The target is the transposon Tn7 transposition protein TnsD C-terminal domain-containing protein from Gammaproteobacteria.

Target sequence: MHGIKLNLKPKQLNENLKQRIIRLARLGVHRLRISQVCRIGIGSIEQVIASVSGLVEWRKQCHWESKRRCYRVQVQRYRQRCPDALRRDIKADCNAAFFWLYMNDSDWLELALPPPTAARVRR

Starting antibody Fv, numbered sequentially along each chain: VH: EVQLVESGGGLVQPGKSLKLSCEASGFTLSRHDMHWVRQAPGRGLESVAYISIPIGFAKYADAVKGRFTVSRDNAKNLLFLQMNILKSEDTAMYYCARGPDRLLYWGQGTMVTVSS VL: DIQMTQSPSSLPASLGDRVTINCQASQDIGDLLNWYQQKPGKAPKLLIYYANRLKDGVPSRFSGSGSGRDSSFTISSLESEDIGSYYCQQSYSLPYTFGPGTKLEIK

In silico complex, binder last:
Amino acid sequence: MHGIKLNLKPKQLNENLKQRIIRLARLGVHRLRISQVCRIGIGSIEQVIASVSGLVEWRKQCHWESKRRCYRVQVQRYRQRCPDALRRDIKADCNAAFFWLYMNDSDWLELALPPPTAARVRR
Amino acid sequence: EVQLVESGGGLVQPGKSLKLSCEASGFTLSRHDMHWVRQAPGRGLESVAYISIPIGFAKYADAVKGRFTVSRDNAKNLLFLQMNILKSEDTAMYYCARGPDRLLYWGQGTMVTVSS
Amino acid sequence: DIQMTQSPSSLPASLGDRVTINCQASQDIGDLLNWYQQKPGKAPKLLIYYANRLKDGVPSRFSGSGSGRDSSFTISSLESEDIGSYYCQQSYSLPYTFGPGTKLEIK
Repeated sequence: MHGIKLNLKPKQLNENLKQRIIRLARLGVHRLRISQVCRIGIGSIEQVIASVSGLVEWRKQCHWESKRRCYRVQVQRYRQRCPDALRRDIKADCNAAFFWLYMNDSDWLELALPPPTAARVRR
Repeated sequence: EVQLVESGGGLVQPGKSLKLSCEASGFTLSRHDMHWVRQAPGRGLESVAYISIPIGFAKYADAVKGRFTVSRDNAKNLLFLQMNILKSEDTAMYYCARGPDRLLYWGQGTMVTVSS
Repeated sequence: DIQMTQSPSSLPASLGDRVTINCQASQDIGDLLNWYQQKPGKAPKLLIYYANRLKDGVPSRFSGSGSGRDSSFTISSLESEDIGSYYCQQSYSLPYTFGPGTKLEIK
């Protein structure tokens, strides 16, 4: 793996290359990797992605779903390892997951957590 | 209270389309993961489609991929299942259900019959 | 997709019997498993989640156990209101697939 040749220019953007960028973007490939593979500047990659209706939002949703799965698994595995853990233990030992789930996926988190230390009256 | 009411079922010929609706009340539909589950007469439950918060990322059972589309109208608190290219094996009671990883709330179902 | 199996498919039983239904997953799902009851003509009703946790309001004669690929559901003493079909469902990976069901019938 040697460096690129001196004075190589990025490829010019044509319809074939735009379609390749779109295919890679739909697969969830990071824009830096697309830039490397296609030899196109990141600004042009972002411009192509933005030109496709709904693709930016779809990619954001895919990243969000990946993060939700990762954090849910962290809490689930902790609970399996530590079946007597209290809510405060999960909050402390799975801190990033706990707070992300609290802000973004709170319905799941509440159902996944053990009951509070003392029984609470539900209304 | 949380309520889910499905509608739009009926008798339809193979190859045709049908759109099911699920009206949610007692909660904001766009804040919850939603599911479509079906049950053929005399048969078991089968997951059909899933739509996630926040924007509506969808997942489908293999049997319906490419033919069915789940969507939402957040302003009207409605969940939809667009069913295209219907087959006789799609004959089932269709339920909408709410739950993140366990289905706590179910509608009464709407019957879809695909027959010539 | 994760394949789920249940045994038995049909279970004739007498009132007061101890009833056990088994569920198997095609891969390790930990304790991420739900059990549902469905009575004829009705929507399913969640009984148990995370393999062994009773949903609030479910009678204590119902219980669940299991981890990994194998789980079981038990009714300690069958009552007439328990007749119906029972389904396991994995909640590990989307789509959250169901078992084929067990029909519980009076002998």

Every complex described here is a computed model, and every binding outcome is a prediction drawn from those models rather than a measurement.

The first variant combines VH D33N/I53D with VL D31E and scores below the starting design, which serves as the template. The edits remove a negative charge from CDR-H1, put one in place of a hydrophobic side chain in CDR-H2, and lengthen an acidic side chain in CDR-L1. Neither antibody is placed on the target with confidence, so there are no dependable contacts to explain the drop.

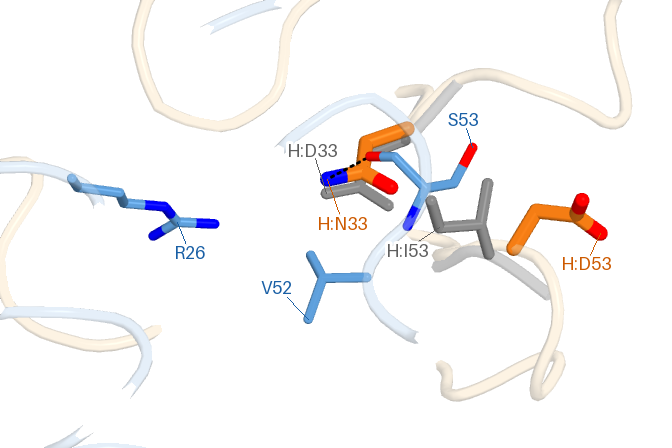
VH I53D and D33N near target Arg26, Val52 and Ser53, with the template laid onto the variant's pose, old side chains in gray, new ones in orange and target residues in blue. These views use one predicted model apiece and draw its polar contacts as dashes; the text counts only contacts that most of the models share.

With VH S52N/I53Q and VL Y96Q, predicted binding is weaker than the template's. All three positions become amides, two side by side in CDR-H2 and one replacing an aromatic ring in CDR-L3. Amides can both donate and accept hydrogen bonds, but the antibody still has no well-defined position on the target, and no partner can be assigned to them.

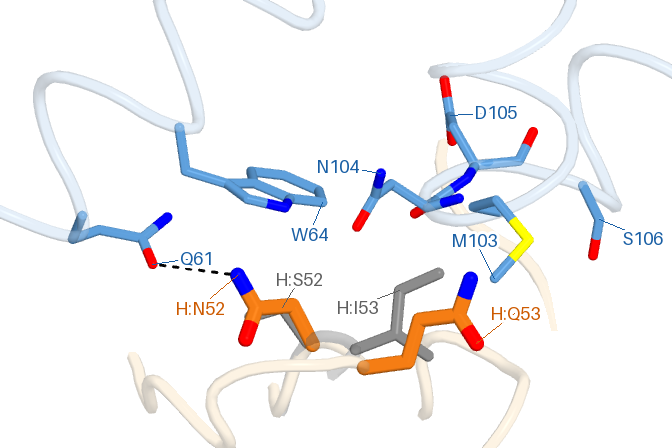
VH I53Q and S52N, with the template laid onto the variant's pose, beside target Gln61, Trp64 and the stretch from Met103 to Ser106.

VH I53F, on its own, scores below the template. This edit keeps the CDR-H2 position hydrophobic while exchanging a branched side chain for a larger, flat ring. Extra bulk here is evidently not enough to settle the complex, and with both poses uncertain, the cause of the decline is unknown.

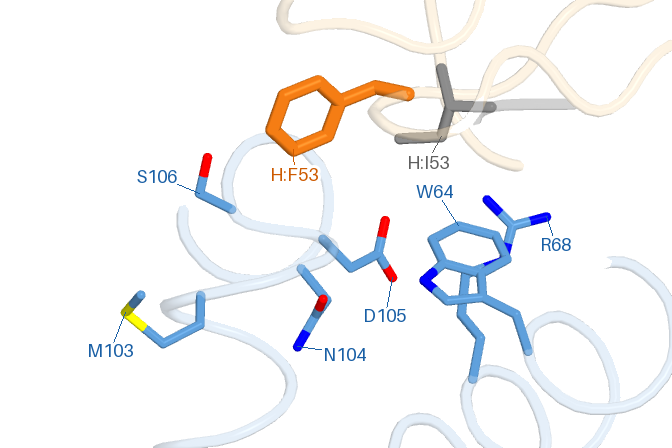
VH I53F with target Trp64, Arg68 and Met103 through Ser106.

The variant carrying VH I55L/F57L and VL Y96A has weaker predicted binding than the template. It reshapes one aliphatic side chain in CDR-H2 and removes two aromatic rings, one from that loop and one from CDR-L3. That leaves less surface available for packing, though the placement remains too unreliable to tie the result to any contact. The starting design stays the template.

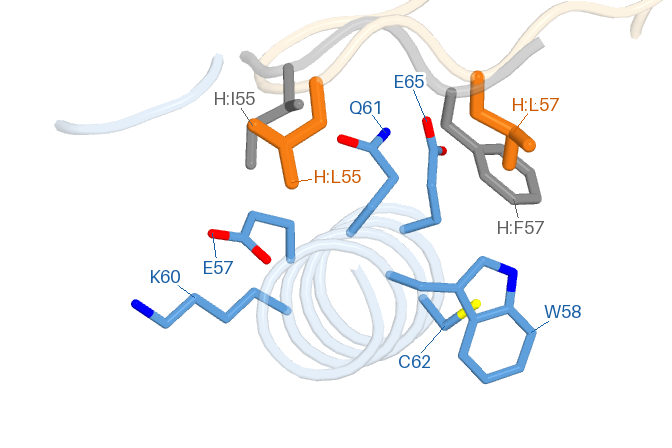
VH F57L and I55L with target Glu57, Trp58, Lys60, Gln61 and Glu65.

VH I53V/I55F together with VL Y50F scores far above the template. The antibody now takes up a pose definite enough to read. In CDR-H2, VH Phe55 lies against target Trp64, while the smaller VH Val53 only grazes the same residue. In CDR-L2, VL Phe50 rests against target Gln76, Trp108 and Ala112.

Each new phenylalanine thus meets a target tryptophan, whose broad ring system is a natural partner for a nonpolar ring. Covering two such patches plausibly anchors the Fv, but the three edits arrive together and none can be credited alone. All three are carried forward in the new template.

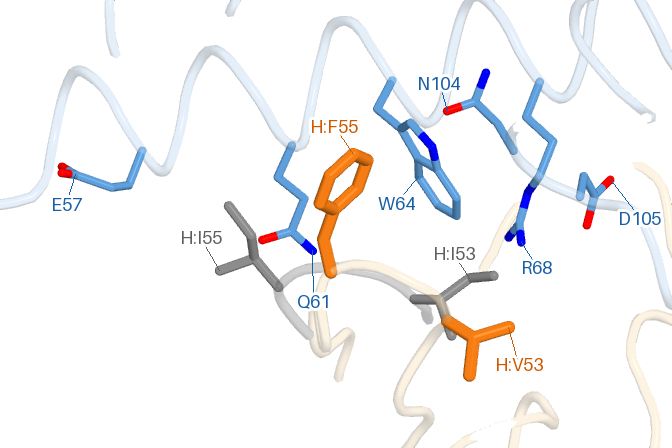
VH I53V and I55F with target residues including Glu57, Gln61, Trp64 and Arg68.

Predicted binding is weaker when VH A58F is added to this template. The alanine, in CDR-H2, has no lasting contact with the target, and the phenylalanine only brushes target Gln61. Elsewhere, VL Tyr92 loses its packing against target Arg69. The large ring seems to gain almost nothing locally while disturbing the fit across the interface, and the template keeps its alanine.

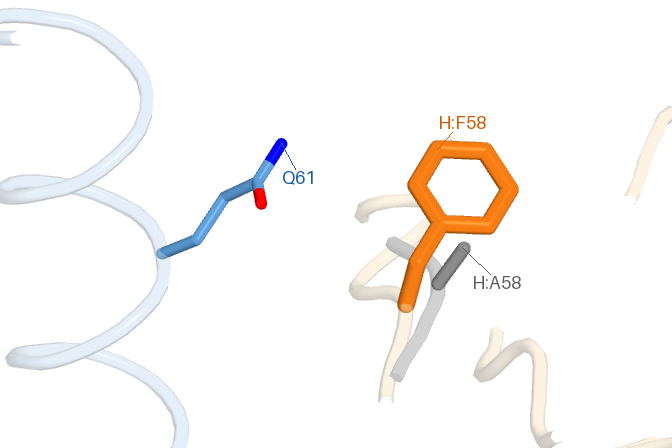
VH A58F beside target Gln61.

VH D33N with VL S93N/Y96F scores far below the template. In the template, these three positions face a group of target arginines: VH Asp33 forms a salt bridge with Arg68, VL Ser93 lightly contacts Arg69, and VL Tyr96 hydrogen-bonds to Arg72. The variant removes both the aspartate's charge and the tyrosine's hydroxyl, and it no longer has a reliable pose. Altering several polar contacts at once may be more than the interface tolerates, although the share of each edit cannot be separated.

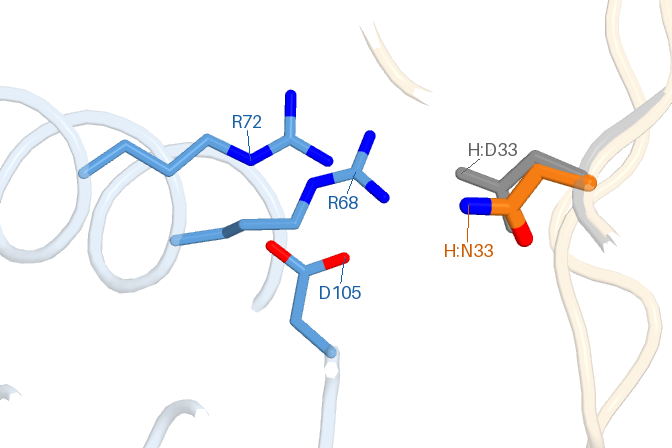
VH D33N, with the variant laid onto the template's pose, near target Arg68, Arg72 and Asp105.

The single edit VL R53Q makes predicted binding far weaker. In the template, this CDR-L2 arginine sits close to target Arg79, so a neutral glutamine might be expected to relieve repulsion between two positive charges. Instead, the model loses its confidence in where the antibody sits. The contacts do not explain this result, which shows that a nearby like charge is not sufficient reason to replace a residue.

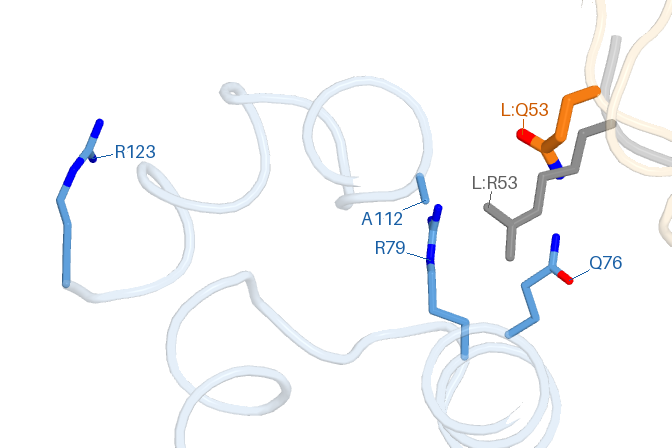
VL R53Q with target Gln76, Arg79, Ala112 and Arg123.

VL D31L scores far below the template. VL Asp31, in CDR-L1, both hydrogen-bonds to target Gln76 and lies against it. Leucine has a similar branched outline, but its side chain cannot form a hydrogen bond, and the variant has no settled pose. The likely inference is that a polar contact matters here and that hydrophobic surface is a poor substitute next to the target's amide.

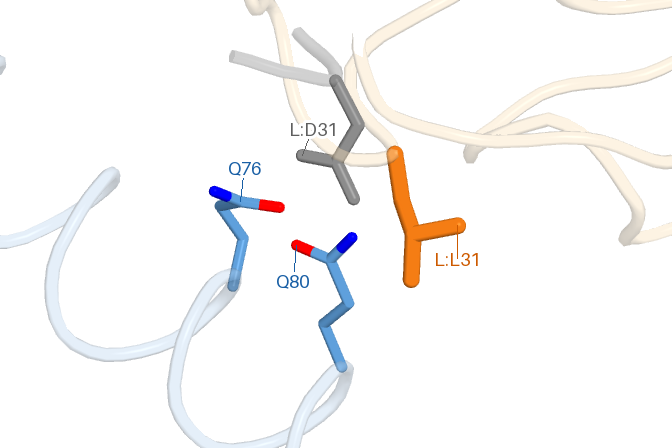
VL D31L with target Gln76 and Gln80.

For VH P54Y with VL F50I/L54I, predicted binding is far weaker than the template's. Two of these edits fall on residues that cover the target's tryptophans: VH Pro54 sits against Trp64, and VL Phe50 against Trp108 as well as Gln76 and Ala112. VL Leu54 makes no consistent contact. The variant cannot be placed reliably. Losing the proline may change the shape of CDR-H2, and isoleucine lacks the flat face of phenylalanine, so either could be responsible. The template is unchanged.

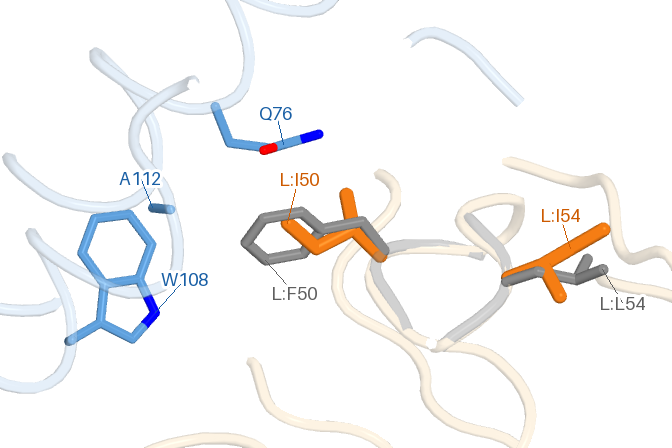
VL F50I and L54I, with the variant laid onto the template's pose, near target Gln76, Trp108 and Ala112.

VH D33Q scores above the template. The salt bridge from VH Asp33 to target Arg68 becomes a hydrogen bond from glutamine to the same arginine, and other contacts rearrange. VH Tyr50 gains a hydrogen bond and packing with target Glu65, and VL Tyr49 comes to rest on target Leu111. In exchange, target Trp108 loses its packing with VH Pro100 and its hydrogen bond with VH Asp101, and VL Leu32 no longer lies against target Gln76.

A negative charge is therefore not required at VH position 33. Glutamine is one carbon longer than aspartate or asparagine, and that reach may preserve the link to target Arg68 while letting the Fv settle differently. Asparagine appears only alongside other edits, so it offers no clean comparison. VH D33Q joins the template.

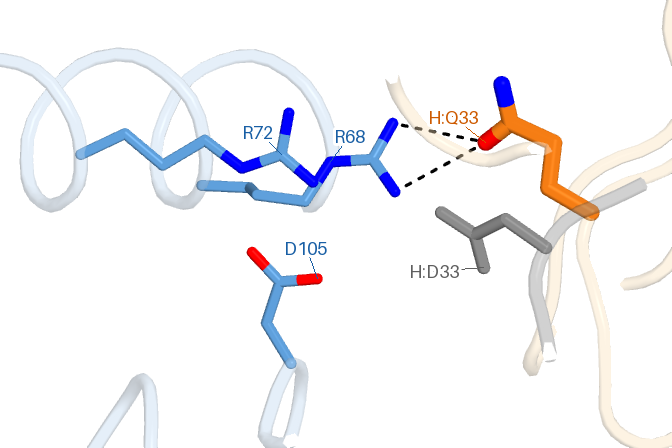
VH D33Q with target Arg68, Arg72 and Asp105.

Predicted binding is stronger with VH R102A. This CDR-H3 arginine lies against target Leu111, which the alanine hardly reaches, and the antibody shifts on the target. VH His32 gains a hydrogen bond to target Asp107, while VH Val53 gains a backbone hydrogen bond to target Gln61 and now fits against target Trp64. VH Phe55 leaves that tryptophan, and VH Tyr50 gives up both of its contacts with target Glu65.

Because the edited residue itself loses contact, the benefit is probably indirect: removing a long, charged side chain may allow CDR-H1 and CDR-H2 to seat more favorably. This variant becomes the template.

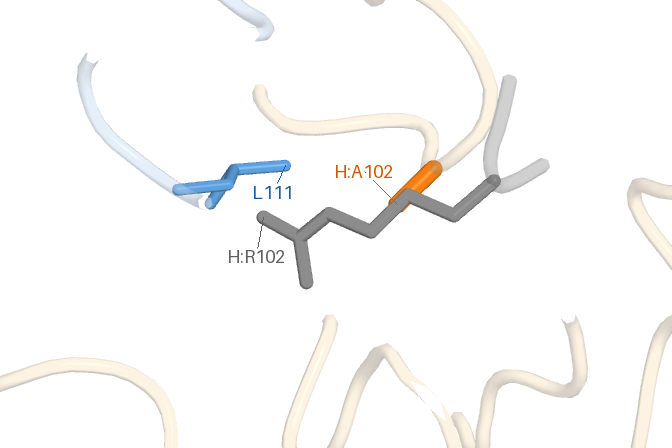
VH R102A beside target Leu111.

VH F55S scores far below the updated template. In the shifted pose, VH Phe55 spreads across target Glu57, Lys60 and Gln61 and makes a backbone hydrogen bond to that glutamine. Serine manages only glancing contact with the first two. The losses extend to the backbone hydrogen bond between VH Val53 and target Gln61, the packing of VH Phe57 on target Glu57, and a hydrogen bond from VL Arg53 to the backbone of target Ala112. New packing between VH Gln33 and target Trp64 does not compensate.

Glutamate, lysine and glutamine have polar tips, but their carbon stems can form a good bed for an aromatic ring. Serine appears too small to cover that surface or to hold the neighboring contacts in place, and VH Phe55 is retained.

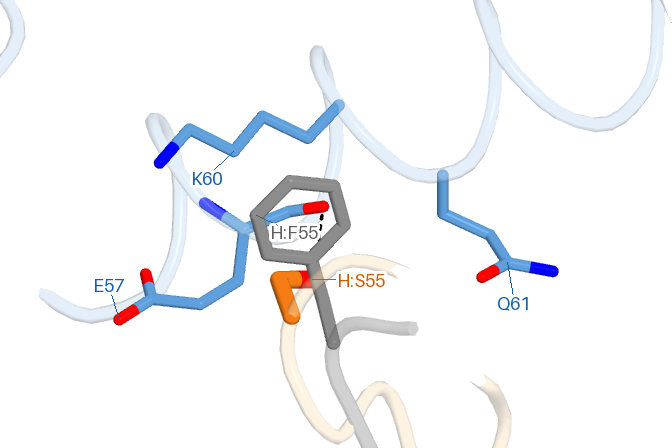
VH F55S with target Glu57, Lys60 and Gln61.

VH H32F scores about level with the template. The CDR-H1 histidine hydrogen-bonds to target Asp107, whereas phenylalanine simply rests against it. The even trade suggests that a ring of roughly this size can fill the position and that this particular hydrogen bond is dispensable. With no clear gain, the template keeps its histidine.

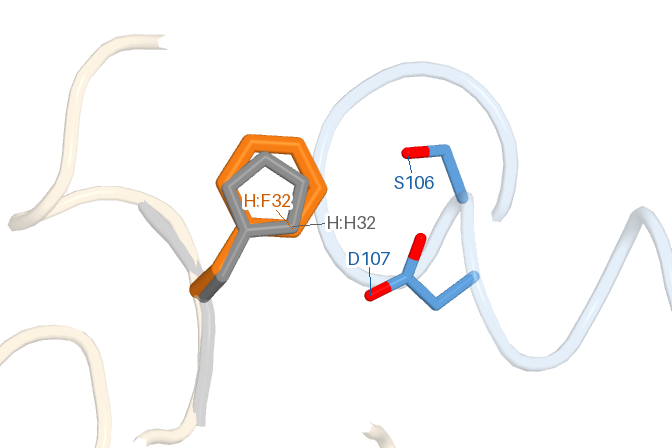
VH H32F with target Ser106 and Asp107.

The best design overall carries VH D33Q/I53V/I55F/R102A and VL Y50F. Its predicted binding is far stronger than that of the starting design, and its interface is modeled with moderate confidence.

Final sequence: VH: EVQLVESGGGLVQPGKSLKLSCEASGFTLSRHQMHWVRQAPGRGLESVAYISVPFGFAKYADAVKGRFTVSRDNAKNLLFLQMNILKSEDTAMYYCARGPDALLYWGQGTMVTVSS VL: DIQMTQSPSSLPASLGDRVTINCQASQDIGDLLNWYQQKPGKAPKLLIYFANRLKDGVPSRFSGSGSGRDSSFTISSLESEDIGSYYCQQSYSLPYTFGPGTKLEIK

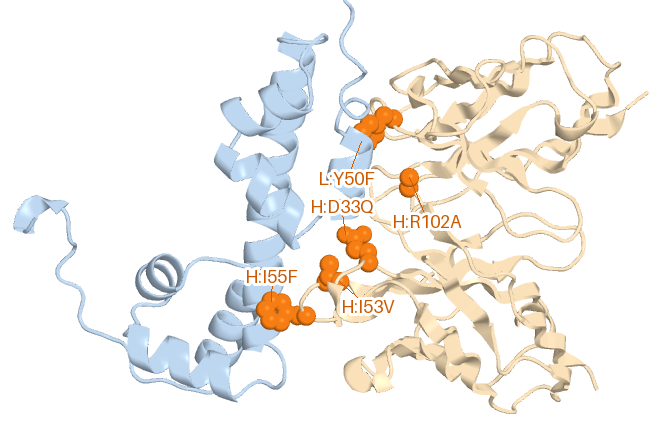
The whole final complex, with the target in pale blue, the Fv in pale orange and the side chains that differ from the start as orange spheres.

Against this target, the predictions favor a binder that covers two largely helical patches with nonpolar side chains. On the target patch running from Glu57 to Trp64, they favor compact VH Val53 and Pro54 against the tryptophan, aromatic VH Phe55 and Phe57 over the neighboring residues, and hydrogen bonds to target Gln61 from VH Ser52 and the CDR-H2 backbone. The second patch, around target Trp108, Leu111 and Ala112, is covered by VH Pro100 and Leu104 and the rings of VL Tyr49 and Phe50. VL Tyr49 and Arg53 add hydrogen bonds to the target's backbone there.

Around these patches, the models favor polar partners for the target's charges: neutral VH Gln33 for Arg68, acidic VH Asp101 for Arg72, and basic VH Arg98 for Asp107. Alanine is preferred to arginine at VH position 102, and either histidine or phenylalanine serves at VH position 32.

The clearest edits to avoid are shrinking VH Phe55 to serine, replacing VL Arg53 with glutamine, turning VL Asp31 into leucine and, less severely, putting a bulky ring at VH position 58. VH Pro54, VL Phe50 and VL Tyr96 also look safer left in place, although the predictions against replacing them come only from combined edits.